Editing a helical minibinder against a retroviral aspartyl protease

The starting design is a 72-residue minibinder that lays two helices across its target, a retroviral aspartyl protease from Chloroflexota.

Target sequence: MGSFSTTVRVGNPAGGDTFEVEALVDTGASHSMFPTSLLDALHIARRSQFDGTLADGSEVSYWSGWALIGIDGEEATCRVIFGPEGDDSSVVGSTTLQMLMFKVDPVREVLEPTTRIRL

Starting binder: QEERERAERRLRLAEMLEDVVEQIKDLYEYAKEILERIEDEESRKEYFRFFYRELKKTYRFYMRIYEAFINQ

Predicted complex (target, then binder):
Amino acid sequence: MGSFSTTVRVGNPAGGDTFEVEALVDTGASHSMFPTSLLDALHIARRSQFDGTLADGSEVSYWSGWALIGIDGEEATCRVIFGPEGDDSSVVGSTTLQMLMFKVDPVREVLEPTTRIRL
Amino acid sequence: QEERERAERRLRLAEMLEDVVEQIKDLYEYAKEILERIEDEESRKEYFRFFYRELKKTYRFYMRIYEAFINQ
């Protein structure tokens, strides 16, 4: 699996300003994840939790919510995870890419639009 | 071997369909919560139209997965 970064616009579906961040494209991740401080600054509402266990056996809970995600000329309201802080902590997962109708070109390591087939 | 791989793809697609159904349900409830908090009628109408379009995008995603599922 190759990885690369892309510019992502993140906003609140309820309105307001947006931020642009560089996020790692990681199709091994189901959902996108952004720093908690970023999502809080956007006033993203916490909707549901999931629990996890860290390597040292301690338990941790992560919140998820709805964010407006944009890449290039595409945008959609997607589930995002309130994640850790750090320069390389932003991730775009496979569900977000599919919602935005992008595919990964694994050879060139870029995102390519995909044409929707009507029902 | 190919049969096993196809069965695994069908399982993954079925799990994705279940996840998207839950996303649609929660997004619908989220939209209702926001609409209930908006007092200005014109703003409420604009927000309703916005979320209606967002739900249609999620439904489109569901249908894309469903088509992949039935073609396995």

On the binder's first helix, Gln23, Leu27 and Tyr30 gather around target Trp66, while Asp26 and Glu33 form salt bridges with target Arg47. The second helix runs from the target's Pro13 and Ala14 loop, along the strand holding Thr77, to a helical patch around Met99. All structures and outcomes here are computed rather than measured, with each edit judged by how a structure prediction model rates the interface.

1. What does D26E do on the first helix? It is expected to hurt. Binder Asp26 pairs with target Arg47 and hydrogen-bonds to Trp66, whereas glutamate rests against Trp66 and pairs with Arg79 instead. The charge is unchanged, so side-chain length probably matters here. The edit is dropped.

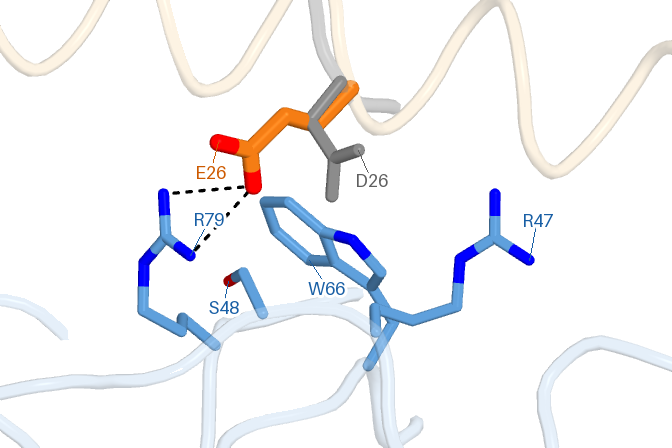
D26E, with the old side chain in gray, the new one in orange, and target residues including Arg47, Trp66 and Arg79 in blue. The close-ups each come from a single predicted structure, whose polar contacts are dashed; a bond that most other predictions lack is treated as absent in the text.

2. How does L27F+F61R fare? This candidate is predicted to bind much more weakly. In the parent sequence, Leu27 lies against target Trp66, and Phe61 covers target Thr95, Gln98 and Met99. Burying a charge in that patch could be costly, but the candidate cannot be placed reliably, and neither edit can be singled out.

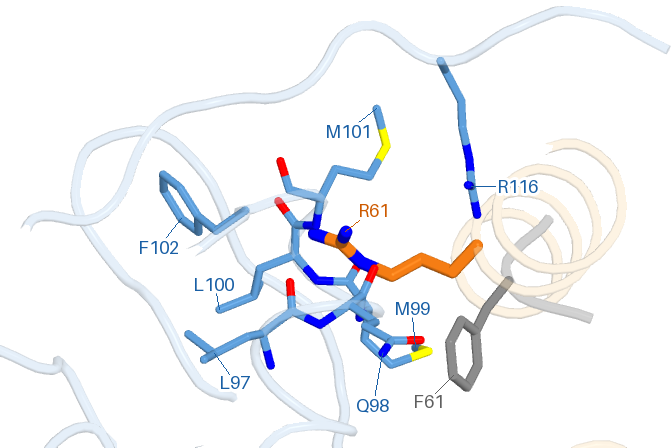
F61R laid onto the earlier design's pose, near target Gln98, Met99 and Met101.

3. What about F51L, on the second helix? It is expected to hurt badly. Binder Phe51 sits against target Pro13, and aromatic rings often stack well on proline. Leucine may be a poor substitute for that flat face, though no dependable pose emerges to confirm it.

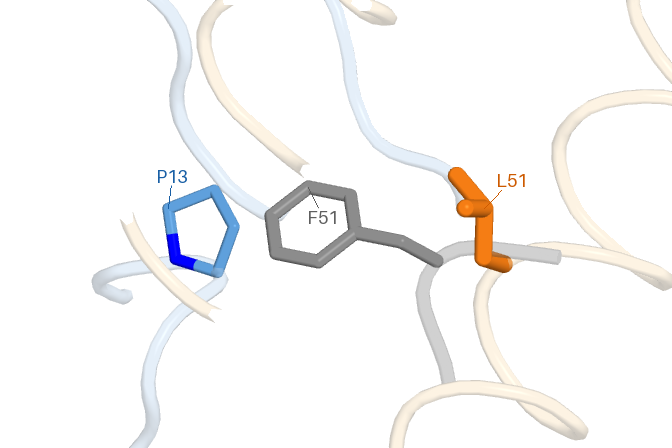
F51L beside target Pro13.

4. Does K57R change anything? Yes, predicted binding falls sharply. Binder Lys57 hydrogen-bonds to the backbone of target Glu75 and leans on Ala76. Arginine keeps the charge, but its broader tip may fit this strand poorly. With the candidate's position uncertain, that remains a guess.

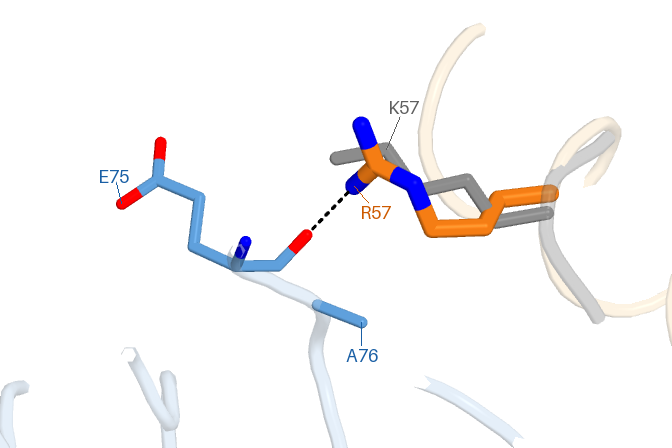
K57R with target Glu75 and Ala76.

5. What follows from E33P? Much weaker binding is predicted, with no trustworthy placement on the target. Proline cannot replace binder Glu33's salt bridge to target Arg47. It also lacks the backbone hydrogen that a helix relies on, so it may distort the first helix.

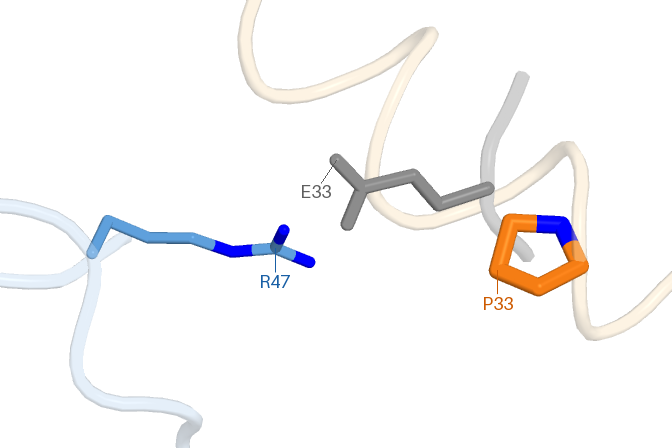
E33P next to target Arg47.

6. How does T58N compare with the parent sequence? It is expected to help greatly. Binder Thr58 only grazes target Met99, while asparagine settles against it and hydrogen-bonds to the backbone of target Thr77, plausibly anchoring the second helix to the strand. Binder Gln23 and Asp26 also pick up target Arg79, although Tyr30 leaves target Pro13. T58N is carried forward.

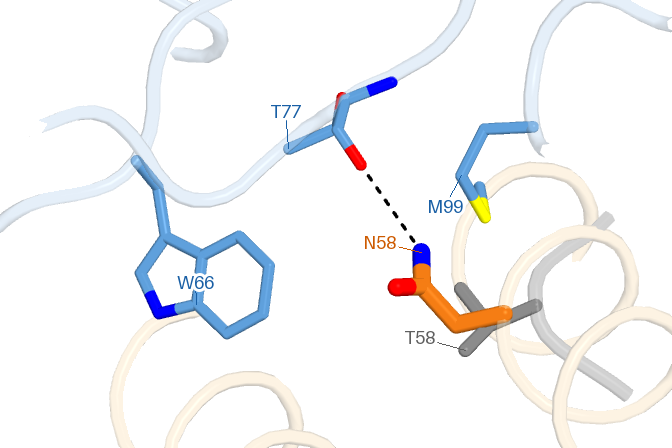
T58N among target Trp66, Thr77 and Met99.

7. What happens with F50M? The candidate is predicted to bind far more weakly. Binder Phe50 lies against target Pro13 and Leu68, a greasy surface that may suit a rigid ring better than flexible methionine. The new pose is too uncertain to show where methionine goes.

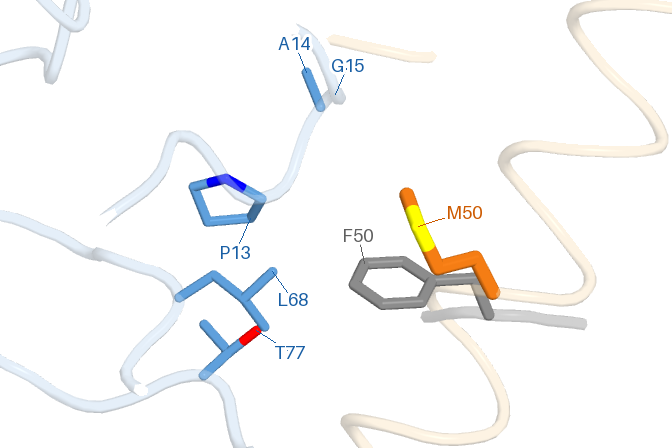
F50M near target Pro13, Ala14 and Leu68.

8. Where does Y47R lead? To tighter predicted binding. Binder Tyr47 hydrogen-bonds to the backbone of target Ala14. The new arginine bonds to the backbone of Pro13 instead, still touching Ala14, and its flexible reach may suit this loop better. Binder Tyr30 also regains target Pro13 and bonds to Asn12. Y47R joins the parent sequence.

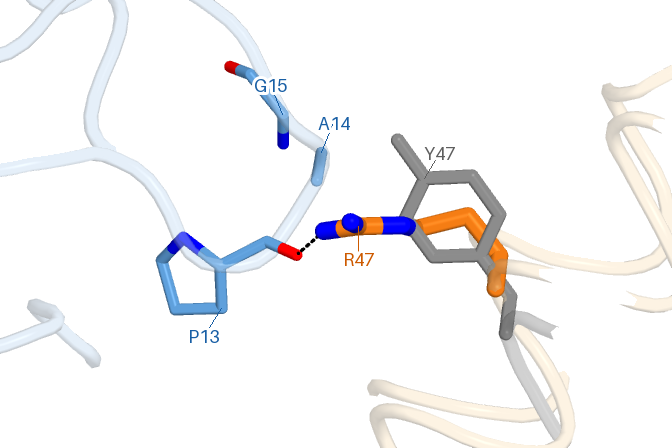
Y47R beside target Pro13, Ala14 and Gly15.

9. What is the effect of R9M+R47V? The pair is expected to hurt considerably. Binder Met9 rests on target Leu119, which Arg9 only brushes, but Val47 has no lasting contact with the target, and binder Tyr30 loses target Asn12 and Pro13. Releasing that loop is the likelier cause, although the edits are not tested separately.

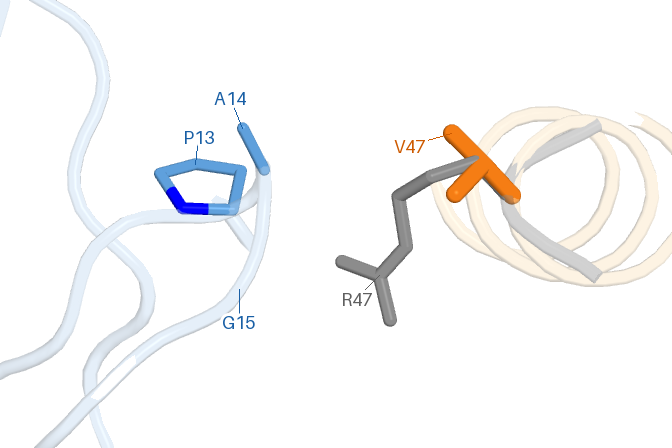
R47V with target Pro13, Ala14 and Gly15.

10. And F51H+N58D? Predicted binding is much weaker. Binder His51 still meets target Pro13, but Asp58 loses the backbone bond to target Thr77 and only skims Met99. Charged aspartate cannot donate a side-chain hydrogen bond as asparagine does, which may explain that loss. Binder Glu54 also ends up near the like-charged target Glu75. Either edit could contribute.

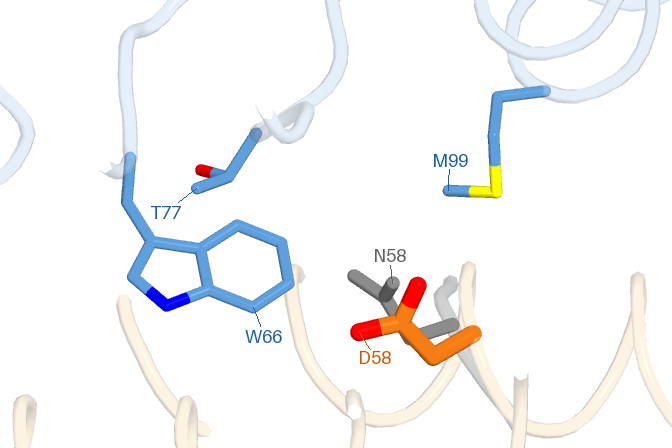
N58D near target Trp66, Thr77 and Met99.

11. What comes of D26Y+E54A? It is expected to hurt severely, and the binder's placement becomes unclear. In the parent sequence, Asp26 bridges target Arg47 and Arg79, while Glu54 hydrogen-bonds to the backbone and side chain of target Thr77. Neither replacement carries a carboxylate, so either site could account for the drop.

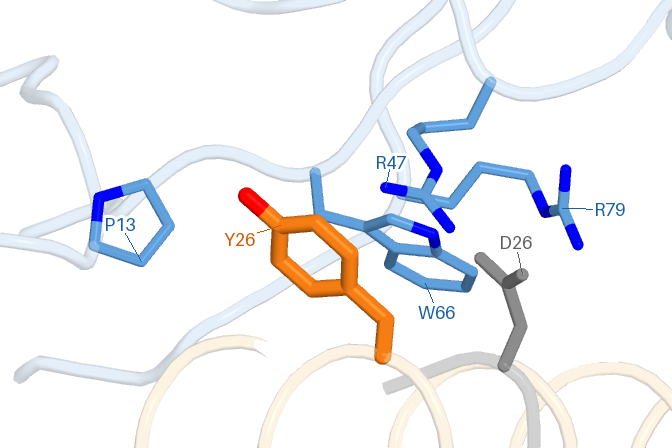
D26Y with target Pro13, Arg47, Trp66 and Arg79.

12. Does Q1M matter? Predicted binding is essentially unchanged. Neither glutamine nor methionine at the binder's tip keeps in touch with the target, so the parent sequence stays as it is.

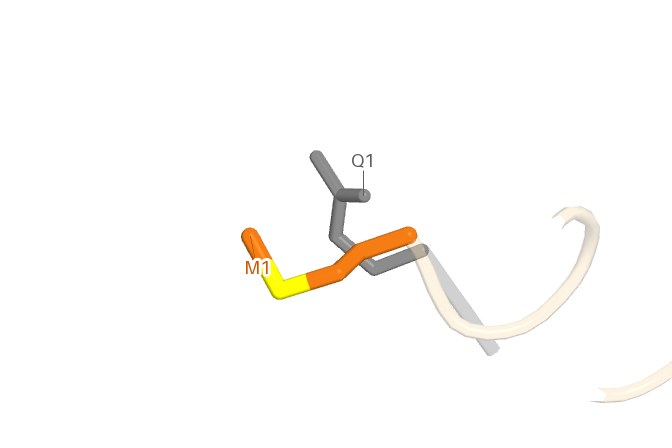
Q1M, with no target residue close enough to draw.

13. How does D19M+F61Y turn out? This candidate is predicted to bind more tightly. Binder Met19 reaches target His31, where Asp19 has no stable partner. Tyr61 keeps phenylalanine's contacts with target Thr95, Gln98, Met99 and Ile117 and adds a hydrogen bond to Gln98. Binder Gln23 now bonds to target His31, and Arg9 to the backbone of target Leu119. The credit cannot be divided, and both edits are kept.

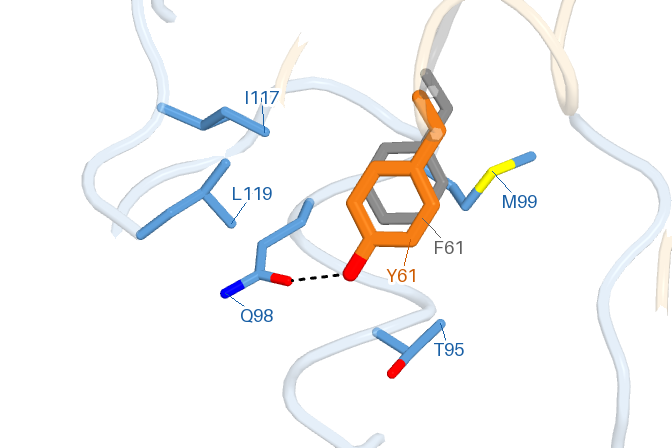
F61Y among target Thr95, Gln98, Met99 and Ile117.

14. What does Y30M bring? It is expected to make little difference. Methionine gives up binder Tyr30's hydrogen bond to target Asn12 but still lies against target Pro13, Arg47 and Trp66. Filling this space seems to matter more than the hydroxyl does. Tyrosine stays.

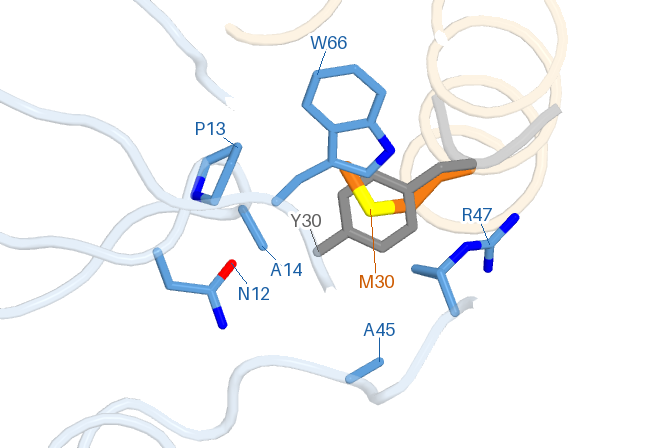
Y30M near target Asn12, Pro13, Arg47 and Trp66.

15. How does N58H do? Predicted binding holds about level. Like binder Asn58, histidine bonds to the backbone of target Thr77 and touches Met99, and it also reaches Trp66. Both side chains can donate a hydrogen bond, supporting the idea that this site favors a donor. The parent sequence keeps asparagine.

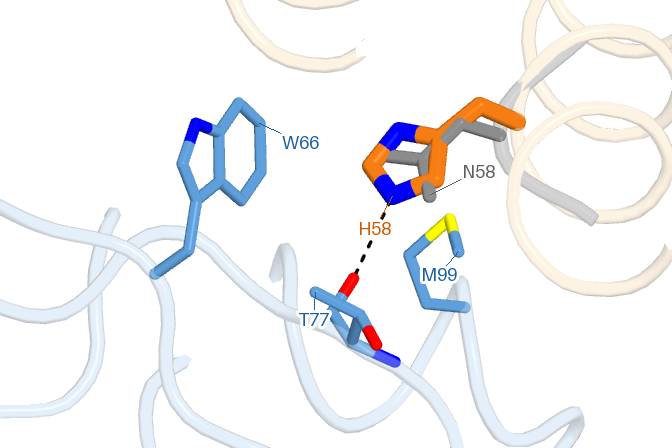
N58H with target Trp66, Thr77 and Met99.

16. What about E54N? Binding is predicted to weaken. Asparagine preserves binder Glu54's hydrogen bonding to target Thr77 and adds contact with Ala76, so the local contacts do not explain the result. Changes farther away, such as binder Leu13 leaving target Leu119, may reflect a shifted pose.

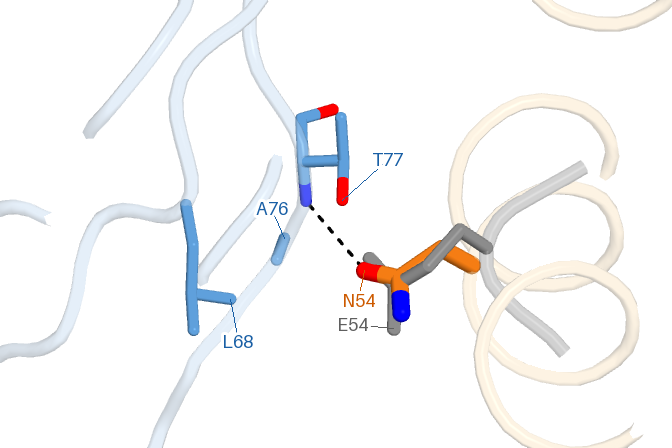
E54N beside target Leu68, Ala76 and Thr77.

17. Does Q23E+E29R shift the balance? No appreciable change is expected. Binder Glu23 keeps glutamine's contacts and forms a salt bridge with target Arg79, but Asp26 loses its own bridge to that residue. Binder Arg29 brings positive charge near target Arg47, which Glu29 scarcely reaches. Gains and losses may cancel, and neither edit is kept.

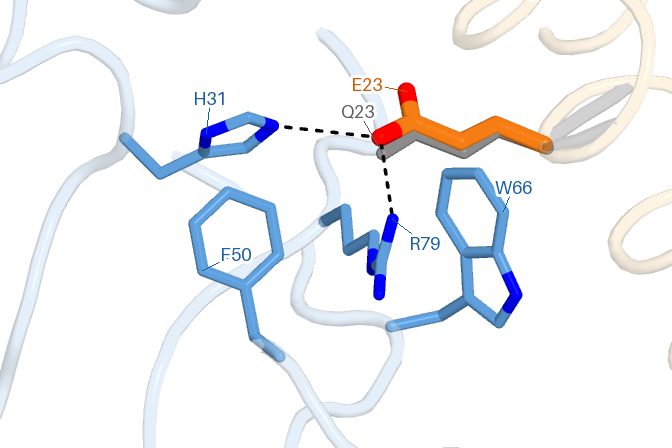
Q23E among target His31, Phe50, Trp66 and Arg79.

18. What does D26Y do alone? It is expected to hurt. Tyrosine forfeits binder Asp26's salt bridges and its hydrogen bond to target Trp66, making only glancing contact with Trp66 and Arg79. Binder Met19 and Gln23 also let go of target His31. The drop is milder than with D26Y+E54A, hinting that E54A has its own cost, though the parent sequences differ.

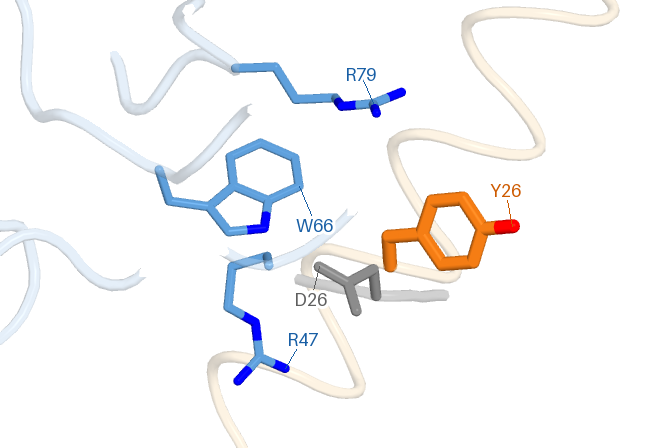
D26Y near target Arg47, Trp66 and Arg79.

19. How does D26E+R37E fare? The candidate is predicted to bind more weakly. Binder position 37 makes no persistent contact with either side chain. Glu26 pairs with target Arg79 but loses target Arg47 and Trp66. Together with the earlier result for D26E alone, this points toward the longer acid as the problem.

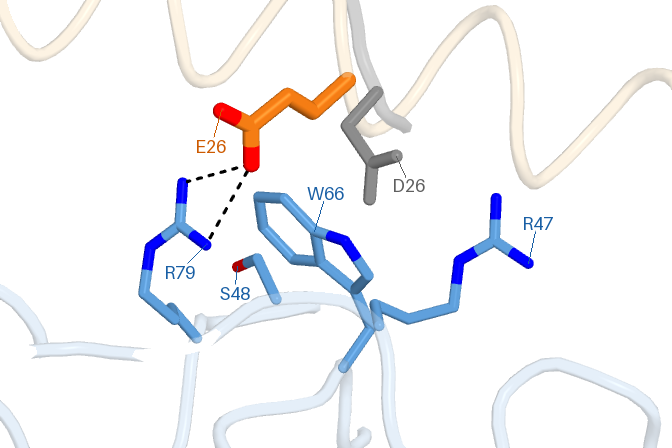
D26E with target Arg47, Trp66 and Arg79.

The best design overall carries D19M+Y47R+T58N+F61Y. It is predicted to bind much more tightly than the start, with a confidently modelled interface.

Final binder: QEERERAERRLRLAEMLEMVVEQIKDLYEYAKEILERIEDEESRKERFRFFYRELKKNYRYYMRIYEAFINQ

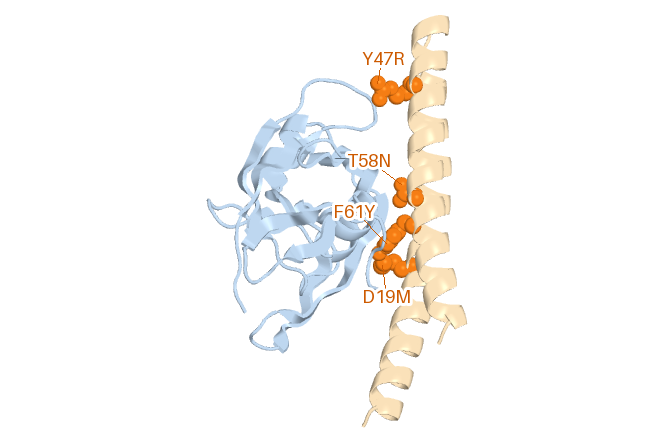
The final complex, with the target in pale blue, the binder in pale orange, and side chains that differ from the start as orange spheres.

On the binder's first helix, the predictions favor aspartate at 26, a short acid that engages target Arg47, Arg79 and Trp66 together. Position 30 accepts tyrosine or methionine against Trp66. On the second helix, they favor a hydrogen-bond donor at 58, asparagine or histidine, facing the backbone of target Thr77, with binder Glu54 and Lys57 retained along the same strand.

The target's Pro13 loop appears best served by phenylalanines at binder positions 50 and 51 and arginine at 47. Binder Met19 and Tyr61 are favored as a pair, meeting target His31 and Gln98 respectively.

The predictions argue against lengthening or neutralizing binder Asp26, putting proline at 33, or trading the rings at 50 and 51 for leaner greasy side chains. Val47, Asp58 and Arg61 in the binder are suspect too, though each appears only alongside another edit. Even swaps that keep the charge, such as D26E and K57R, are expected to hurt on this surface.